Q: What chemical problem does this site on the DUF4287 domain-containing protein pose for a nanobody?

A: The surface is mostly helical and mixes nonpolar side chains with acidic and basic ones. A binder has to cover the greasy parts while leaving each charge access to water or a polar partner. All structures and binding effects discussed here are computed, with no measurement behind them.

Q: The target sequence is: MADAPRVTGPASYFPSIEKTYGRPVDEWLALVDARPTEPHGATVAWLKSEHGLGHGHANALVAYARGRRDS

The starting nanobody is: QVQLVESGGGLVQSGDSLRLSCTASGRISDFNVVGWYRQAPGKRRELVADIYSSGTTVYADSVKGRFTISRDNTKDTVYLQMNSLKPEDTAVYYCNAASYYLIPPYWGKGTQVTVSS

Computed backbone of the complex, before any changes:
Amino acid sequence: MADAPRVTGPASYFPSIEKTYGRPVDEWLALVDARPTEPHGATVAWLKSEHGLGHGHANALVAYARGRRDS
Amino acid sequence: QVQLVESGGGLVQSGDSLRLSCTASGRISDFNVVGWYRQAPGKRRELVADIYSSGTTVYADSVKGRFTISRDNTKDTVYLQMNSLKPEDTAVYYCNAASYYLIPPYWGKGTQVTVSS
Repeated sequence: MADAPRVTGPASYFPSIEKTYGRPVDEWLALVDARPTEPHGATVAWLKSEHGLGHGHANALVAYARGRRDS
Repeated sequence: QVQLVESGGGLVQSGDSLRLSCTASGRISDFNVVGWYRQAPGKRRELVADIYSSGTTVYADSVKGRFTISRDNTKDTVYLQMNSLKPEDTAVYYCNAASYYLIPPYWGKGTQVTVSS
């Protein structure tokens, strides 16, 4: 799989995540890391329902954390 | 180019301890997250522990209370202290270091840990 240009990955959302929710992105990524066997969609839904994240932000966090593992 | 070299693996008995080291050829502090993954034969690679640049740590449920990740930036090294080892901890352990700049993470070549009953 060819990677897109560096400006297009899930980490491009991280500045807006920190600004919007007032927490370091490291804390959000740690929450995802703690749930390594939950499906992608269930983890996204959990972040949205339990922490009030927007869909794009939650999806970016899960995509980054899981993409690192599978790279 | 940064290289990651793991050491400290081996064959031990159930209940024993081991300490793994991952030494970077560059500055370990340049990464946003450094961690340990493991892969047993026929299984998917799984996260064991992460340490973020903020100091935040995460552990897989199966290792909580037994394993400790730590970082020494002066030695460009991340450690995994593994206590109370069990046969199910048998795997190749890989060091992984990543930044948020959409660069593929760096992987070490792995170190074998084998725990006999």

Numbering runs sequentially along each chain and follows no antibody scheme. With this nanobody as the template, what comes of asparagine in place of both Val33 in CDR1 and Ser99 in CDR3?

A: The mutant is expected to reduce affinity, so the template stays. Asn33 lies against target Arg68 as valine does, and position 99 still only grazes target Tyr64. These contacts leave the decline unexplained.

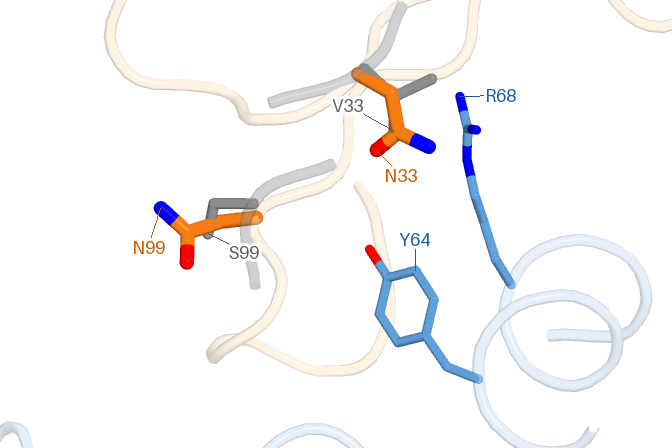
Asparagines in place of Val33 and Ser99 near target Tyr64 and Arg68, with old side chains gray, new ones orange and target residues blue. These views use one predicted model apiece and draw its polar contacts as dashes; a bond that most other predictions lack is treated as absent in the text.

Q: What about phenylalanine in place of Val33, with lysine in place of Tyr52 in CDR2?

A: That is predicted to be strongly damaging. In the template, Tyr52 covers target Asp26, Leu29 and Ala30 and hydrogen bonds to target Asp33. The mutant has no reliable placement, perhaps through losing that ring or crowding target Arg68.

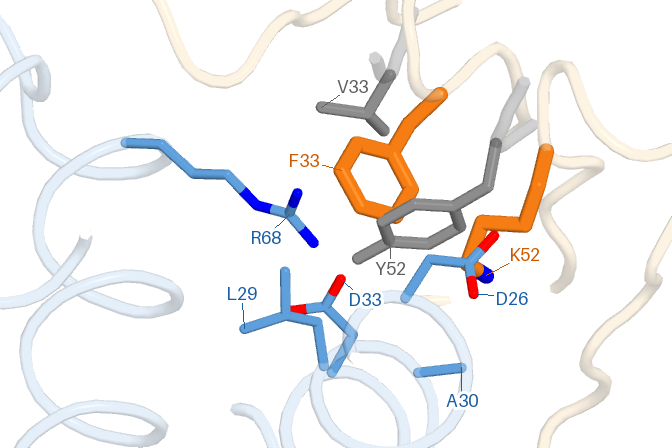
Phenylalanine in place of Val33 and lysine in place of Tyr52, near target Asp26, Leu29, Asp33 and Arg68.

Q: And aspartate in place of Tyr52, with phenylalanine in place of Tyr100 in CDR3?

A: The pair is expected to reduce affinity sharply, and no dependable pose emerges. Tyr100 normally nestles against target Phe14, Val25, Leu29 and Tyr64 and hydrogen bonds to target Asp26. Phenylalanine lacks its hydroxyl, while Asp52 would face two target aspartates. Either could contribute.

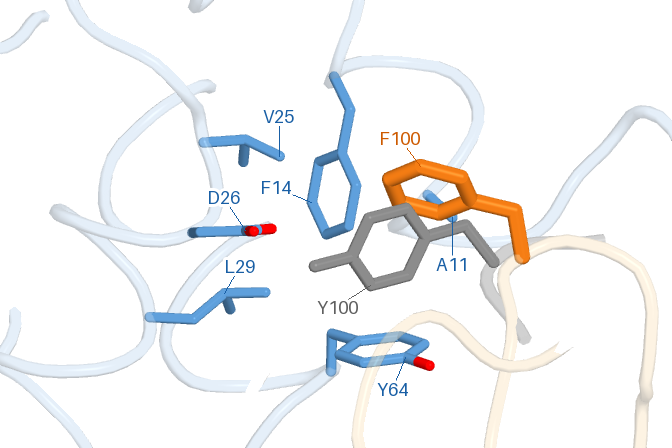
Phenylalanine in place of Tyr100, overlaid on the template pose near target Phe14, Asp26 and Tyr64.

Q: How does leucine in place of Tyr52 fare, with serine in place of Asn96 in CDR3?

A: It is predicted to be severely damaging, with the binding geometry unresolved. Leucine is nonpolar but lacks tyrosine's flat face, and a shorter side chain could disturb the hydrogen bond from Asn96 to target Arg68. This mutant cannot separate the two effects.

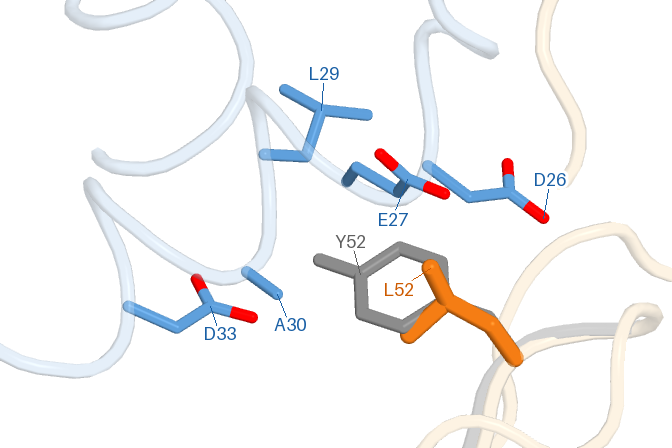
Leucine in place of Tyr52, overlaid on the template pose near target Asp26, Leu29 and Ala30.

Q: What about serine in place of Tyr101 and arginine in place of Pro104, both in CDR3?

A: These are expected to enhance affinity, and both enter the template. Tyr101 only brushes target Arg6, and Ser101 skims target Pro5, Arg6 and Val7. Position 104 has no lasting target contact in either form, so the contacts explain neither the gain nor which substitution supplies it.

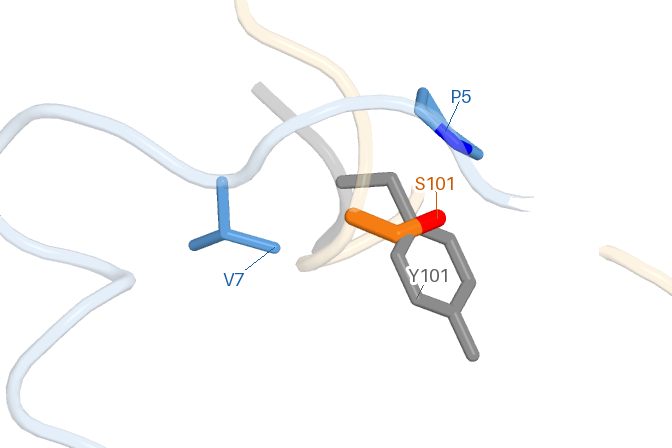
Serine in place of Tyr101, near target Pro5 and Val7.

Q: In the same loop, what of valine in place of Tyr100 and tyrosine in place of Leu102?

A: The mutant is predicted to be highly damaging and cannot be placed with confidence. Valine may be too short to fill the nonpolar patch around target Phe14, and its side chain cannot hydrogen bond to target Asp26. Leu102 has no steady contact to lose, though tyrosine there could affect the loop.

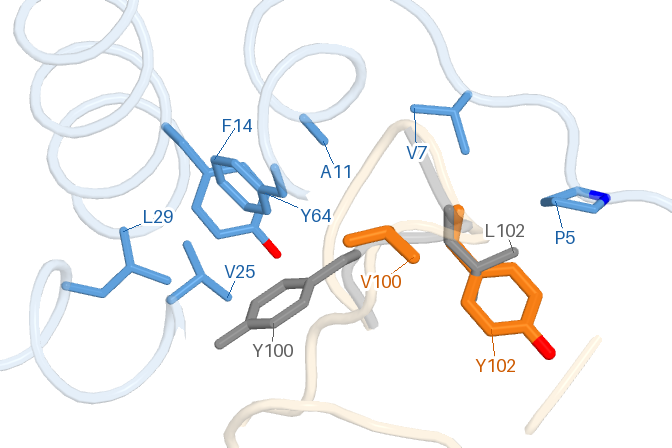
Valine in place of Tyr100 and tyrosine in place of Leu102, near target Val7, Phe14, Leu29 and Tyr64.

Q: And arginine in place of Tyr52, with phenylalanine in place of neighboring Ser53?

A: Together they are expected to reduce affinity greatly, leaving no trustworthy pose. Arginine might seem suited to target Asp26 and Asp33, but charge may not make up for the ring's packing. Phe53 also adds bulk where serine just reaches target Asp26.

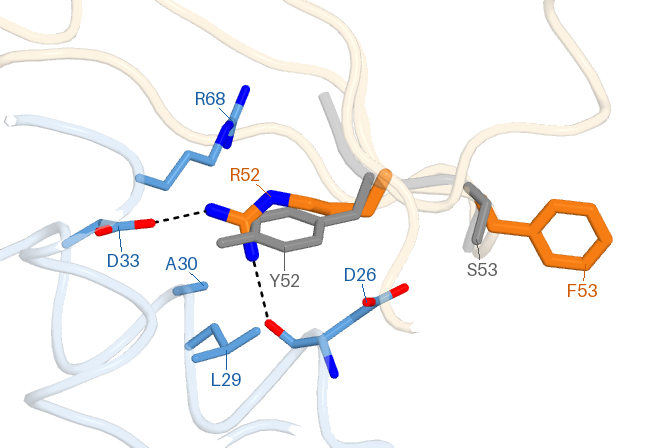
Arginine in place of Tyr52 and phenylalanine in place of Ser53, near target Asp26, Leu29 and Asp33.

Q: What happens with glutamine in place of Tyr52 and asparagine in place of Ser54, also in CDR2?

A: This is predicted to be strongly damaging, and the orientation is uncertain. Ser54 hydrogen bonds to target Asp26 through both backbone and side chain. The new amides can form hydrogen bonds, but may reproduce neither that geometry nor the broad surface of Tyr52.

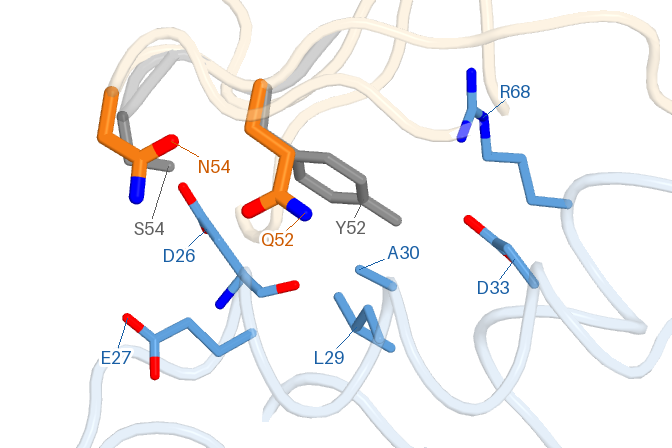
Glutamine in place of Tyr52 and asparagine in place of Ser54, overlaid on the template pose near target Asp26 and Asp33.

Q: How about isoleucine in place of Ser54, with leucine in place of Ala98 in CDR3?

A: The combination is expected to reduce affinity substantially. Position 54 gives up its hydrogen bonds to target Asp26 and rests on target Asp33, while position 98 moves from target Arg68 to target Tyr64. The nanobody shifts, taking Tyr52 off target Asp26 and Leu47 off target Asp33. New contacts, including a Tyr37 hydrogen bond to target Arg68, apparently do not compensate.

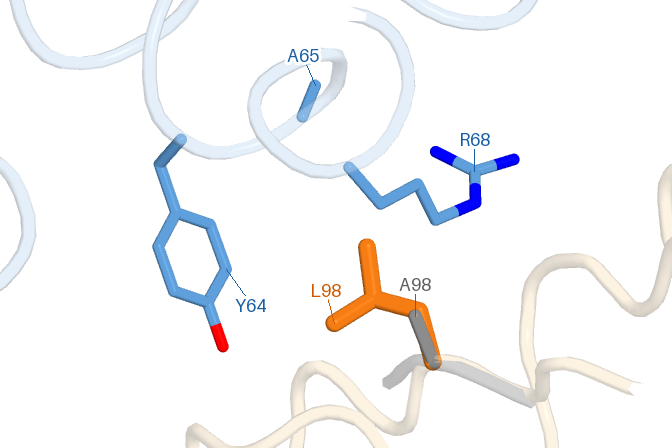
Leucine in place of Ala98 near target Tyr64, Ala65 and Arg68, with the template overlaid on the mutant pose.

Q: What about phenylalanine in place of Tyr52 and valine in place of Ser99?

A: This mutant is predicted to be advantageous and becomes the template. Phe52 loses the hydrogen bond to target Asp33 but lies across target Asp26, Leu29 and Ala30, suggesting that the ring matters more than the hydroxyl. Val99, like serine, only grazes target Tyr64. Elsewhere, Val58 gains contact with target Ala34, and Tyr37 loses its packing against target Arg68. Neither substitution can be credited alone.

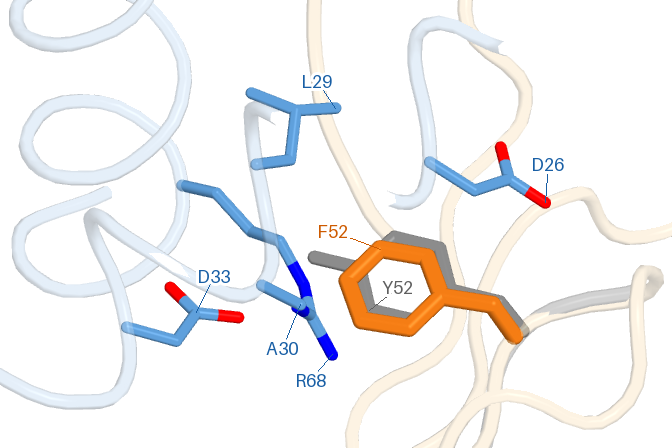
Phenylalanine in place of Tyr52, near target Asp26, Leu29, Ala30 and Asp33.

Q: And lysine in place of Asn96, with arginine in place of Tyr100?

A: They are expected to reduce affinity. In a different pose, Arg100 forms salt bridges with target Glu18 and Asp26 but leaves the nonpolar patch, and Lys96 loses asparagine's hold on target Arg68. The new charge pairs seem insufficient to repay those losses.

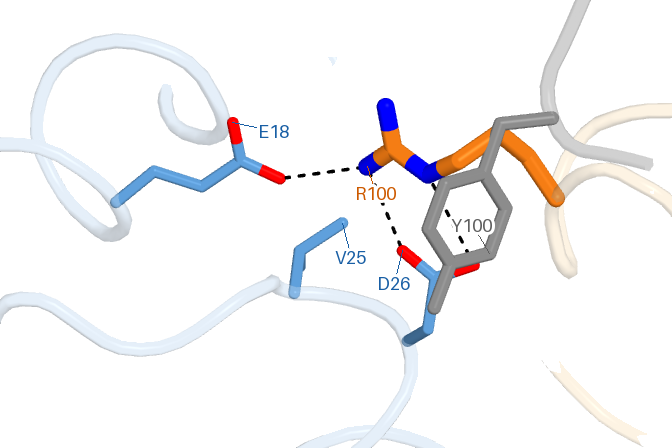
Arginine in place of Tyr100 near target Glu18, Val25 and Asp26, with the template overlaid on the mutant pose.

Q: What of alanine in place of Gly35 in CDR1, with isoleucine in place of Tyr100?

A: That is predicted to be severely damaging. Position 35 hardly meets target Arg68 either way. Of tyrosine's partners, Ile100 keeps only target Phe14, so hydrophobicity alone may not suffice. Ser53 gains a hydrogen bond to target Asp26, but Trp107 loses one to target Ser71.

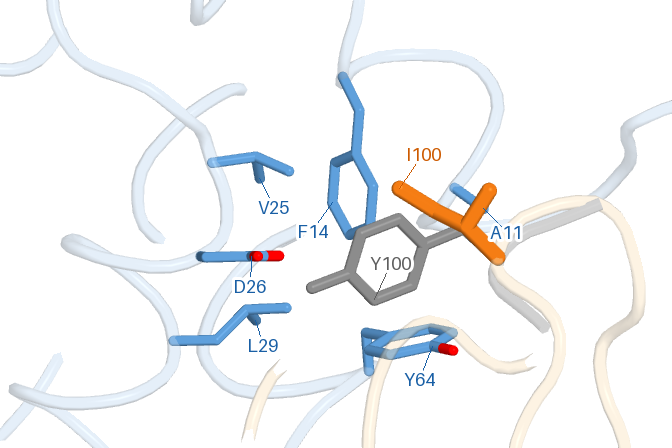
Isoleucine in place of Tyr100, near target Phe14, Val25, Leu29 and Tyr64.

Q: How does phenylalanine in place of Val58 in CDR2 fare, with glycine in place of Ser101?

A: It is expected to reduce affinity sharply, with no convincing pose. Val58 fits against target Ala30, Asp33 and Ala34, where a ring may be too large. Ser101 touches target Val7 only lightly, but glycine could loosen CDR3.

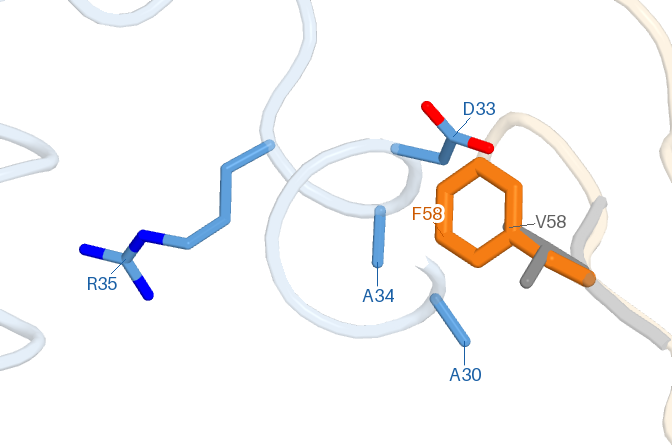
Phenylalanine in place of Val58, overlaid on the template pose near target Ala30, Asp33 and Ala34.

Q: And tyrosine in place of Val33, with serine in place of Phe52?

A: The pair is predicted to be highly damaging, and its placement is unreliable. Serine would probably leave target Leu29 and Ala30 less covered, while tyrosine may not fit where valine meets target Arg68.

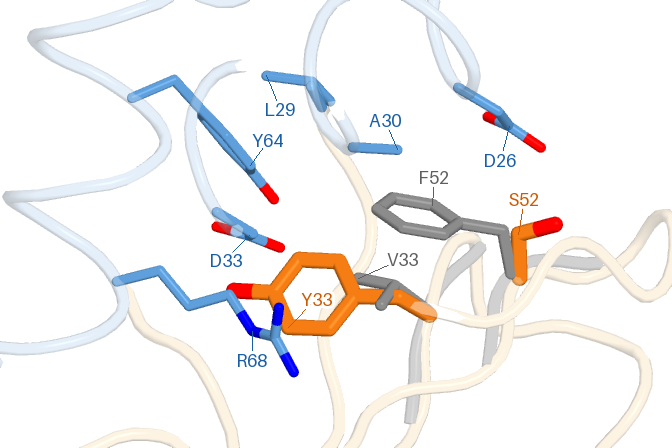
Tyrosine in place of Val33 and serine in place of Phe52, overlaid on the template pose near target Leu29, Ala30 and Arg68.

Q: What about aspartate in place of Asn32 in CDR1, with alanine in place of Phe52?

A: These are expected to reduce affinity greatly, and no clear binding mode results. Alanine removes the ring that lies on the target helix. Asn32 sits at the fringe of target Asp26, so aspartate could add repulsion.

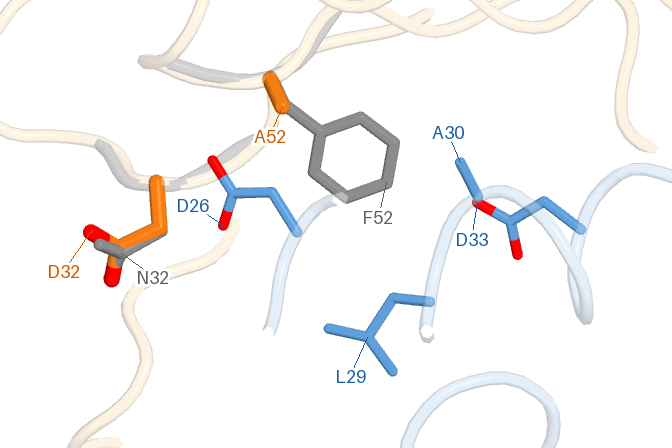
Aspartate in place of Asn32 and alanine in place of Phe52, overlaid on the template pose near target Asp26, Leu29 and Ala30.

Q: What comes of glycine in place of Ser53, with tyrosine in place of Pro105 in CDR3?

A: The mutant is predicted to be tolerated, with affinity essentially unchanged, so the template stays. Position 53 still just brushes target Asp26. Tyr105 keeps proline's contacts with target Arg68 and Ser71 and adds target Tyr64 and Gly67, but the wider footprint brings no evident net benefit.

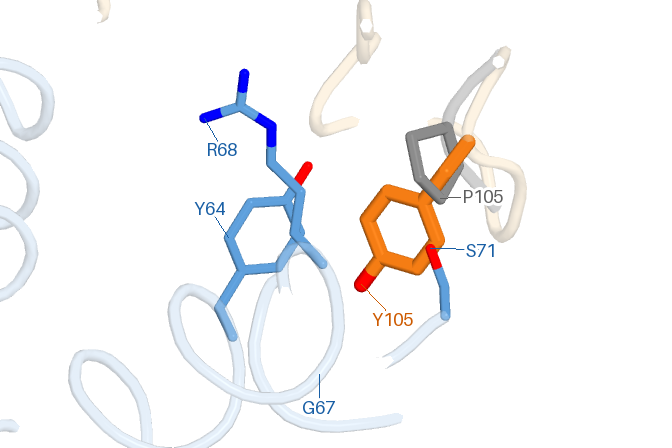
Tyrosine in place of Pro105, near target Tyr64, Gly67, Arg68 and Ser71.

Q: And arginine in place of Asp50 in CDR2, with phenylalanine in place of Tyr100?

A: That is predicted to be strongly damaging, with no dependable pose. Asp50 lies near the like charge of target Asp33 but forms a salt bridge with target Arg68. Arginine could turn that bridge into repulsion, while Phe100 forfeits the hydrogen bond to target Asp26.

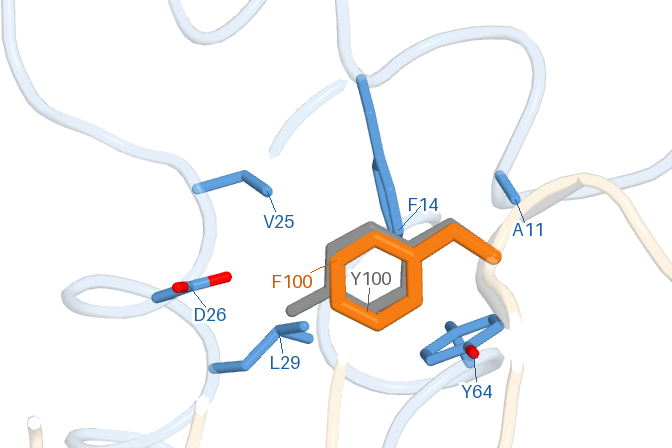
Phenylalanine in place of Tyr100, near target Phe14, Asp26 and Tyr64.

Q: What about serine in place of Asn96, with phenylalanine in place of Tyr100?

A: This is expected to reduce affinity. Phe100 keeps the nonpolar contacts but lacks the bond to target Asp26, and Ser96 hydrogen bonds to target Arg68 without asparagine's packing. Arg45 also loses its bond to the backbone of target Arg69. Since this mutant still docks, the steeper declines with either substitution probably owe much to the accompanying changes at positions 50 and 52.

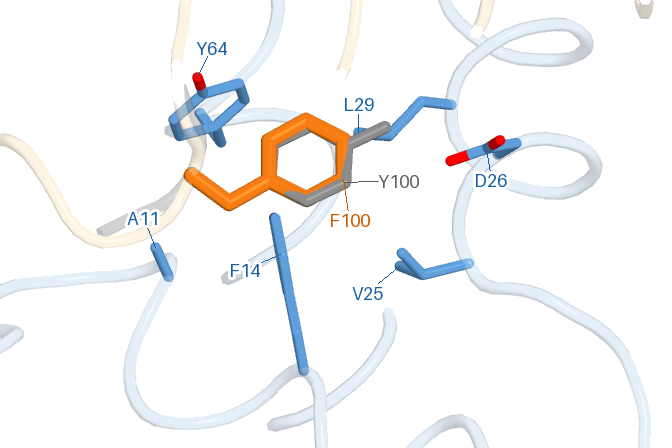
Phenylalanine in place of Tyr100, near target Val25, Asp26, Leu29 and Tyr64.

Q: Which design comes out best overall?

A: The template carrying Phe52, Val99, Ser101 and Arg104 does. Its interface is confidently modelled, and its substitutions together are expected to enhance affinity greatly over the start. Its sequence is: QVQLVESGGGLVQSGDSLRLSCTASGRISDFNVVGWYRQAPGKRRELVADIFSSGTTVYADSVKGRFTISRDNTKDTVYLQMNSLKPEDTAVYYCNAAVYSLIRPYWGKGTQVTVSS

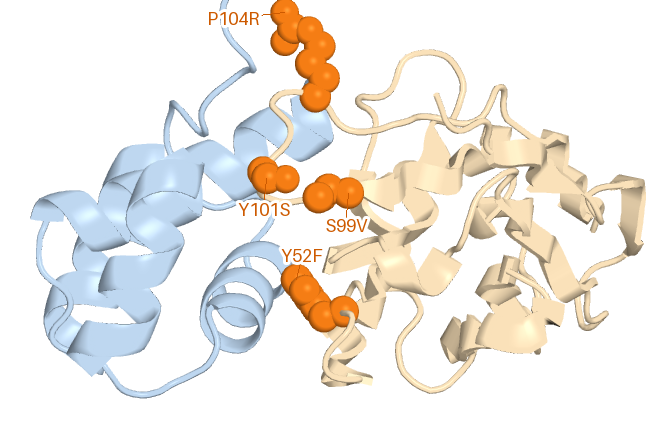
The final complex, with the target pale blue, the nanobody pale orange and side chains that differ from the start as orange spheres.

Q: So what does this target want from a binder?

A: The predictions favor two aromatic anchors: Phe52 across target Asp26, Leu29 and Ala30, and Tyr100 against target Phe14, Val25, Leu29 and Tyr64. Tyr100 and the small, polar Ser54 both hydrogen bond to target Asp26. Target Arg68 is met by acidic Asp50, polar Asn96 and compact Val33, along with proline or tyrosine at position 105. Modestly sized Val58 covers target Ala30 and Ala34, while framework Tyr37, Arg45 and Trp107 hold the target's C-terminal end.

They disfavor mutants that remove either ring, reverse the charge at position 50, or add bulk at positions 33, 54 or 58. Because the substitutions come in pairs, each of these single-position preferences remains an inference.